# Editing a nanobody against a Spo0A homolog

The target was a stage 0 sporulation protein A homolog from Peptococcaceae, possibly a single domain of it.

Target sequence: MARIAIVEDFPAIRELYKYALEPMQAVIQDYPTGSEAIKQLPDFGPDLLILDHRLPDMTGNAIIEHLPQIQSIPIIVISGYLDPEILPRYESLGVSKILAKPIDLALLLEQVSQLLNSAAPS

Starting nanobody: QVQLVESGGGLVQAGGSLRLSCAASGSIDSIYAVGWYRQAPGKERELVAAIFVEGGFKYYADSVKGRFTISRDNAKNTVYLQMNSLKPEDTAVYYCAARLSGGDDHYWGQGTQVTVSS

Folding the sequences together gives this model.
Amino acid sequence: MARIAIVEDFPAIRELYKYALEPMQAVIQDYPTGSEAIKQLPDFGPDLLILDHRLPDMTGNAIIEHLPQIQSIPIIVISGYLDPEILPRYESLGVSKILAKPIDLALLLEQVSQLLNSAAPS
Amino acid sequence: QVQLVESGGGLVQAGGSLRLSCAASGSIDSIYAVGWYRQAPGKERELVAAIFVEGGFKYYADSVKGRFTISRDNAKNTVYLQMNSLKPEDTAVYYCAARLSGGDDHYWGQGTQVTVSS
């Protein structure tokens, strides 16, 4: 059973993501801030991370930089604003996909499924 | 400056219906996601319905499934909550919260009172 982590500060969007991902039948844990995610992601042990670029307390790249072991799993970054310097930084951090807002939740489900199916067991 | 304006609240007898509206103004950006929340006296605010405008994904809390319907009008940048078969326990202040496509912030409306009498 796949384990999916979601870092997103808007509660309505967190519930919509979980609803859209119901076909995965995954264990889903969500976090409203970067600080909460950094604190709890190691214990959760996700197989895939969905990560908003802008959070109330930090940007999404800071989470990956604080937890370098997370680079071993697929990471999808979602953003409404992309600074040109940010795209190369996420690429160097090994992020699997960057999706621009507004996103299509059917596409998100497809990307999650594809990335989890292609991930090799460690 | 973005404003969300709720309308459509009021007093209604049990079994009745109300339609709430949430309209965004002060920005050219489209509504991206909307949550309808309610807060009864002495209770915490709870999410009752949500819509992701792209693709039309919808969420309903168990307490309102089959009675409430969330919908949108893209031309008016407005989201609606149709509330049918209302019960006294639906009495609350109802708030909309929205995120617009041109940013990462979300906004709250001022709230509209819904009162369901027995």

The target site combined a helical face, including P11, A12, I13, E15, L16, Y19 and L105, with loops carrying F10, R54, G80, K101 and P102. Residues are numbered sequentially along each chain, not by an antibody scheme. All structures and binding effects here were computed, and none was measured.

## E54->R

The first mutant changed the binder's E54, in CDR2, which grazed the target's I103. Predicted binding was essentially unchanged, so the starting nanobody remained the working design. The arginine hydrogen-bonded to the backbone of target P102 and met target D104, but these new contacts brought no evident benefit.

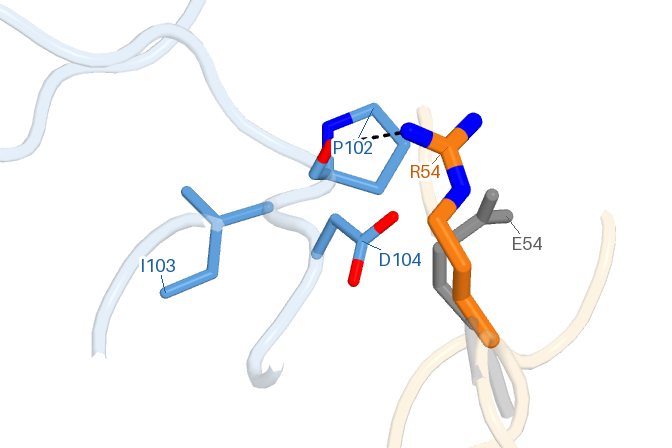
E54->R near target P102, I103 and D104, with the old side chain gray, the new one orange and target residues blue. Each close-up shows one of several predicted models, with close polar atoms joined by dashes; the text goes by what most predictions agree on, which may be fewer bonds.

## A33->W

In CDR1, the binder's A33 lay against target I13. The tryptophan mutant ranked lower and was dropped. It could not be placed reliably on the target, perhaps because the large ring found no room where a methyl group had fitted.

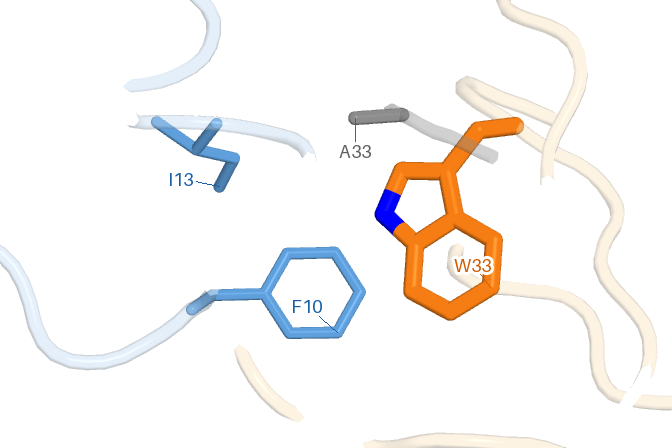
A33->W with target F10 and I13.

## G55->V

G55, in the binder's CDR2, had no lasting target contact. Valine was predicted to strengthen binding and entered the working design.

It brushed target L16 and L105, and the pose shifted. The binder's F52 and Y59 gained contact with target A12, while its A33 left I13, L47 left E15, and Y37 lost a hydrogen bond to the A12 backbone. The gain may have come from this reseating as much as from valine meeting two greasy leucines.

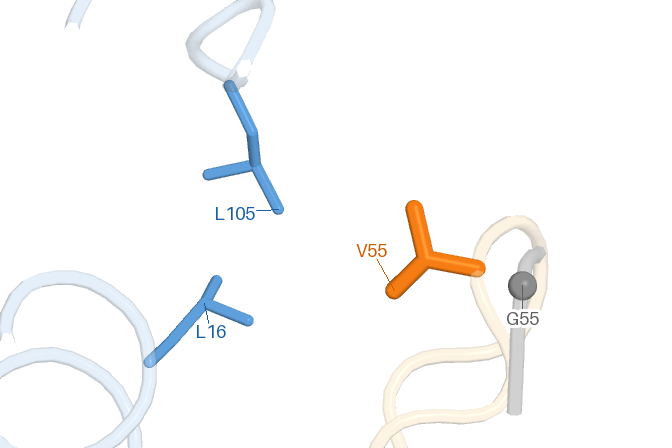
G55->V beside target L16 and L105, with the old binder laid onto the new pose.

## I28->T and Y32->W

Both edits fell in CDR1, where I28 made no steady contact and Y32 rested on target P102. The pair ranked higher, and both were kept. T28 stayed clear of the target, while W32 reached I13 as well as P102. A broader ring covering more nonpolar surface is a plausible explanation, though neither edit was tested alone.

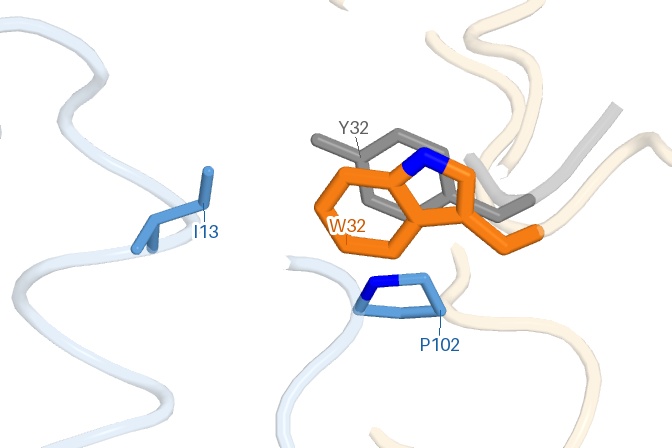
Y32->W with target I13 and P102.

## G56->D and G103->T

The binder's G56, in CDR2, had no persistent contact, and G103, in CDR3, skimmed target G80. Together the edits were predicted to weaken binding and were discarded.

Neither new side chain held on to the target. Contacts elsewhere were reshuffled, with binder F57 leaving target E15 and Y59 leaving P11. Replacing a glycine can strain a loop, but the contacts did not show which edit was responsible.

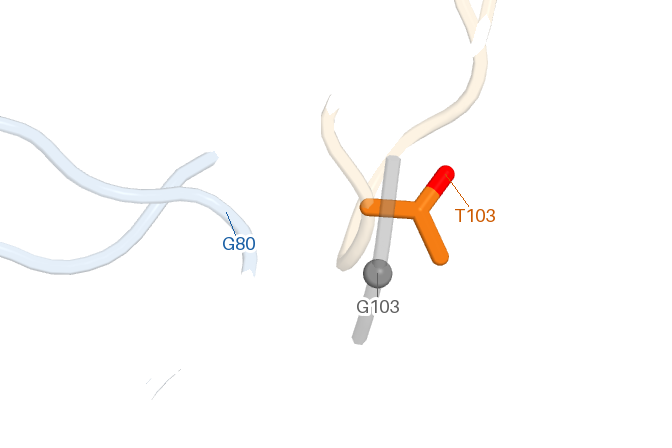
G103->T near target G80.

## Y59->T and S101->F

Y59, in the binder's CDR2, covered target P11, A12 and E15, while S101, in CDR3, touched P102. This mutant ranked far lower and was set aside. No dependable pose emerged. Threonine probably could not cover the tyrosine's stretch of helix, although the added phenylalanine might also have interfered.

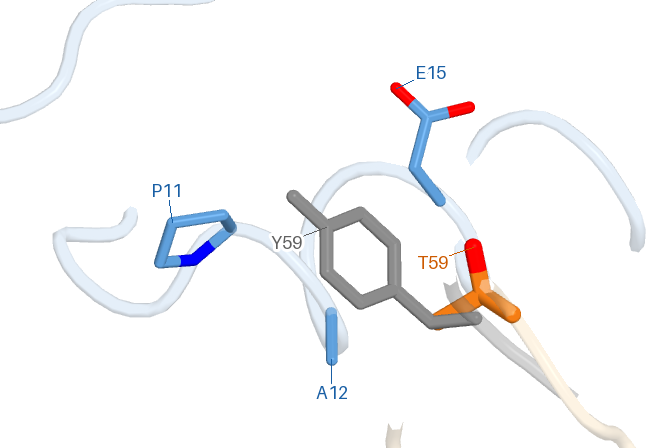
Y59->T with target P11, A12 and E15.

## Y59->I

Next, the same tyrosine over target P11, A12 and E15 was changed alone. Predicted binding weakened sharply, and Y59 stayed. The isoleucine mutant had no trustworthy placement, suggesting that hydrophobicity was not enough and that the flat ring, its hydroxyl or both mattered.

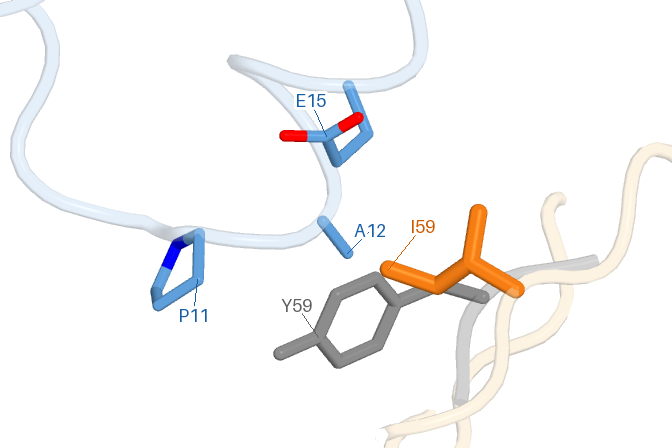
Y59->I with target P11, A12 and E15.

## V55->I and Y59->L

Here the binder's V55, lightly touching target L16 and L105, grew by a carbon, and Y59, on P11, A12 and E15, became leucine. The mutant was predicted to bind much worse and was rejected. Its pose was again uncertain. Losing the tyrosine was the likelier cause, given the preceding mutant, so little was learned about I55.

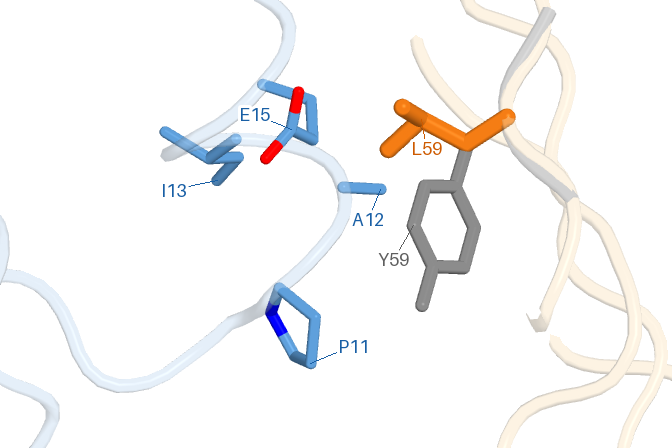
Y59->L with target P11, A12, I13 and E15, the variant laid onto the earlier design's pose.

## G103->S

The binder's G103 still just reached target G80. With serine there, the mutant ranked higher and became the working design. The contact remained faint and did not explain the gain, though serine may have steadied CDR3 by limiting its backbone freedom.

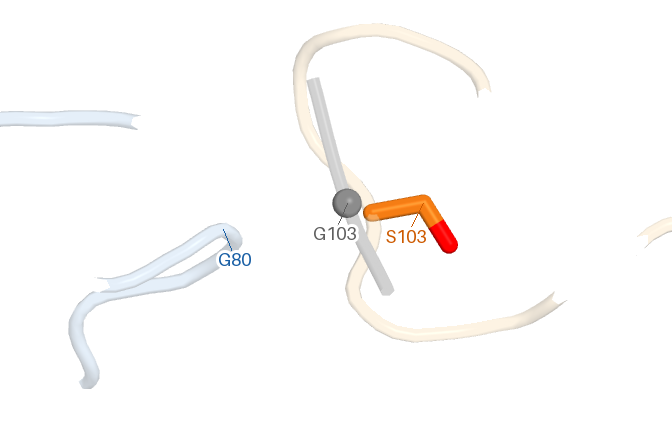
G103->S near target G80.

## W32->M and R99->L

The binder's W32 now spanned target I13, K101 and P102. R99, in CDR3, leaned on target F10, with its positive charge close to that of K101. Replacing both was predicted to weaken binding greatly, and neither edit was kept.

L99 still met F10, but M32 retained only P102. Binder D104 left target G80, formed a salt bridge with K101 and approached the like-charged D52. The lost tryptophan coverage and the CDR3 rearrangement could each have contributed.

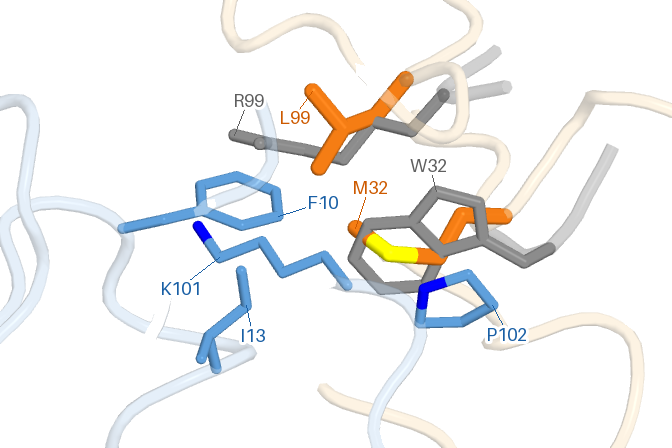
W32->M and R99->L with target F10, I13, K101 and P102.

## D29->S and S103->T

D29, in the binder's CDR1, had no stable contact, and S103 grazed target G80. The mutant ranked about level with the working design, which stayed as it was. S29 made no lasting contact either and T103 only brushed G80, consistent with the unchanged prediction.

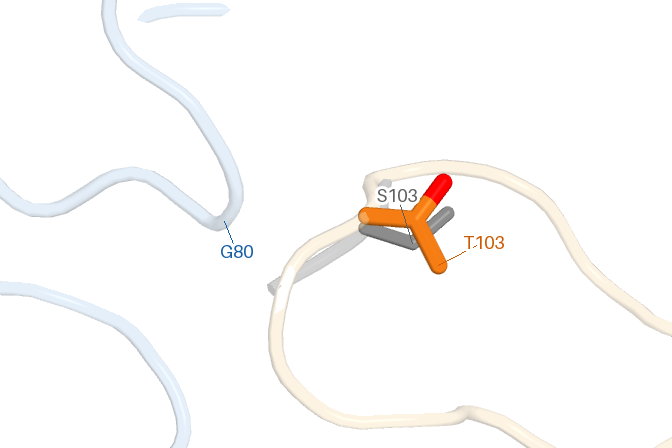
S103->T near target G80.

## S103->T and H106->K

The edit at S103, beside target G80, was now paired with one at H106, a CDR3 residue with no steady contact at this stage. This combination was predicted to bind better, and both edits were carried forward.

The backbone of T103 hydrogen-bonded to that of target G80, and binder R99 no longer sat close to target K101. K106 made no persistent contact. Because threonine had not formed this bond in the previous mutant, the lysine may have helped indirectly by repositioning the loop, but its effect was not isolated.

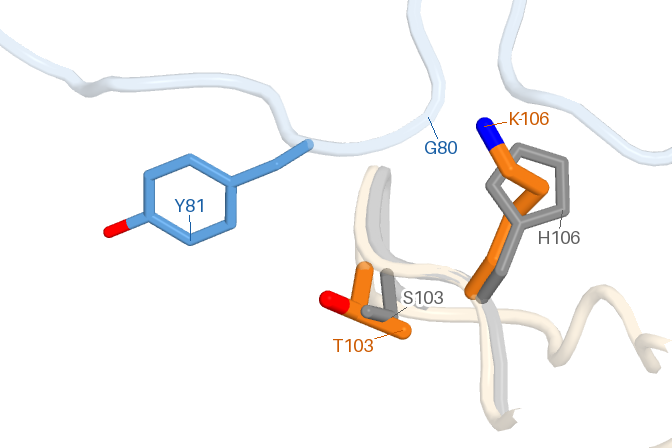
S103->T and H106->K, with target G80 and Y81.

## F52->Y

F52, in the binder's CDR2, nestled against target A12, I13 and L16. Adding a hydroxyl sent the mutant far down the ranking, so phenylalanine stayed. No convincing pose was found. This nonpolar patch probably offered neither space nor a hydrogen-bonding partner for the extra group.

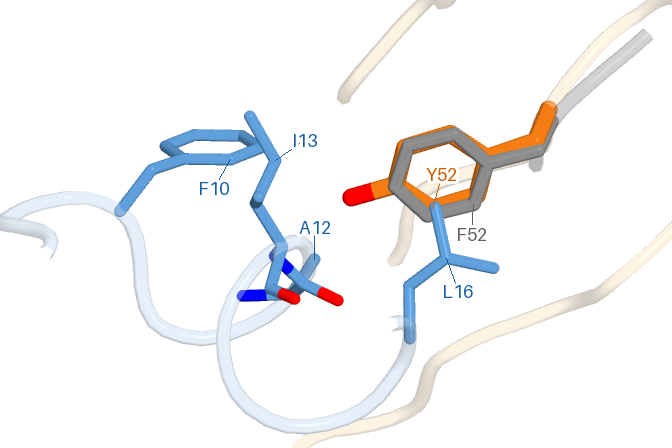
F52->Y with target F10, A12, I13 and L16.

## R99->I and S101->K

The binder's R99 lay on target F10, and its S101 lightly touched P102. The double mutant was predicted to bind worse and was not adopted.

I99 kept the F10 contact, and the new lysine settled against P102. As in the mutant containing R99->L, binder D104 left target G80, paired with target K101 and neared D52. That recurrence suggested the arginine helped position CDR3, though each of these mutants carried a second edit.

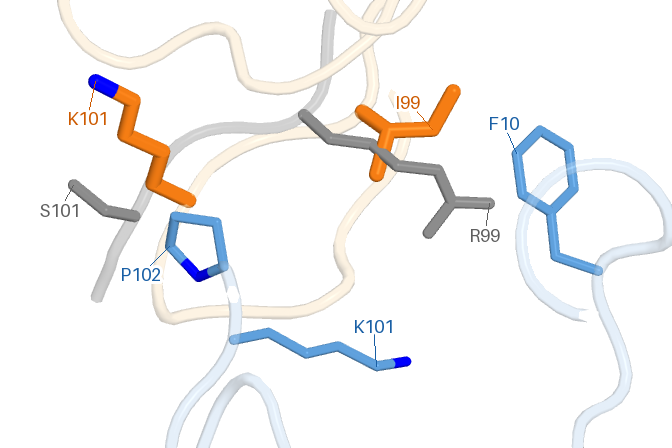
R99->I and S101->K with target F10, K101 and P102.

## F57->I

In CDR2, the binder's F57 stretched across target E15, L16 and Y19. Isoleucine was predicted to weaken binding severely, and the working design kept F57. The mutant lacked a reliable pose, probably because a shorter, branched side chain could not span the helix surface as the ring had.

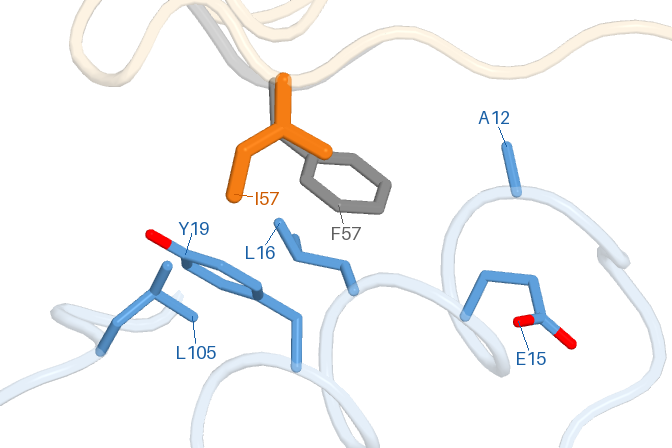
F57->I with target A12, E15, L16, Y19 and L105.

## F57->L and R99->S

This mutant replaced both F57, on target E15, L16 and Y19, and R99, on F10. It ranked far lower and was abandoned. Its placement was also unresolved. The result fitted a need for the ring at position 57, although losing the arginine may have added to the cost.

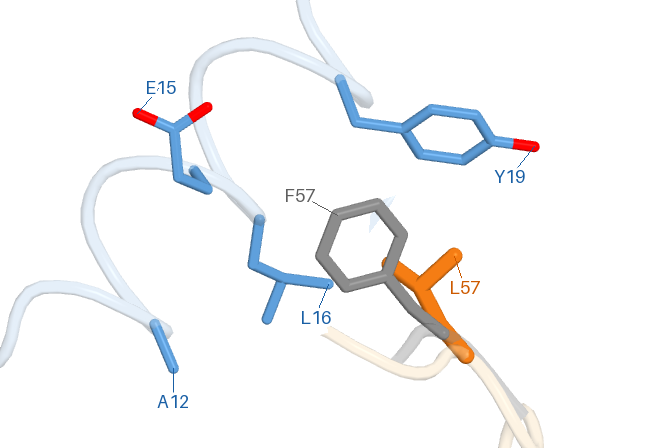
F57->L with target A12, E15, L16 and Y19.

## The final design and what the target favored

The best design overall carried I28->T, Y32->W, G55->V, G103->T (by way of serine) and H106->K. It ranked far higher than the start, with a confidently modelled interface.

Final nanobody: QVQLVESGGGLVQAGGSLRLSCAASGSTDSIWAVGWYRQAPGKERELVAAIFVEVGFKYYADSVKGRFTISRDNAKNTVYLQMNSLKPEDTAVYYCAARLSGTDDKYWGQGTQVTVSS

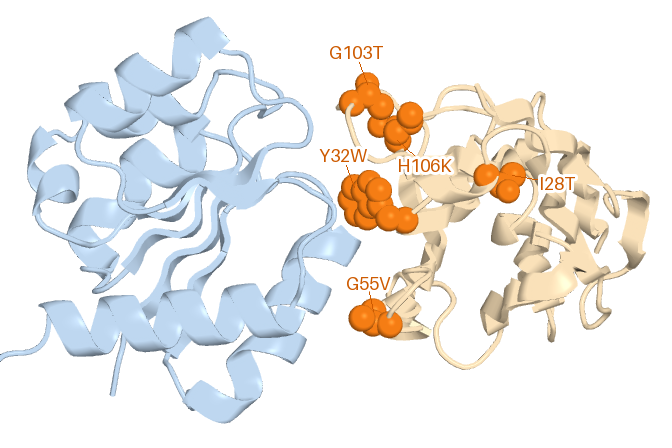
The final complex, with the target pale blue, the binder pale orange and side chains that differ from the start as orange spheres.

The predictions favored aromatic rings along the target's helix: binder F52 on A12, I13 and L16, F57 on E15, L16 and Y19, and Y59 on P11, A12 and E15. Valine at binder position 55 extended that surface to target L105, and framework L47 covered F10 and P11. The preferred designs also had tryptophan at 32, bridging target I13, K101 and P102.

In CDR3, the predictions favored keeping R99 against target F10, with a small polar residue at 103 whose backbone could meet G80. Binder D104 supplied the negative charge for a salt bridge with target R54 and also hydrogen-bonded to the G80 backbone.

The predictions argued against aliphatic replacements at binder positions 57 and 59, a hydroxyl on F52, tryptophan at 33 and, less certainly, removing R99. Preserving the ring contacts on the helix while adjusting the positions around them gave the best predicted binding.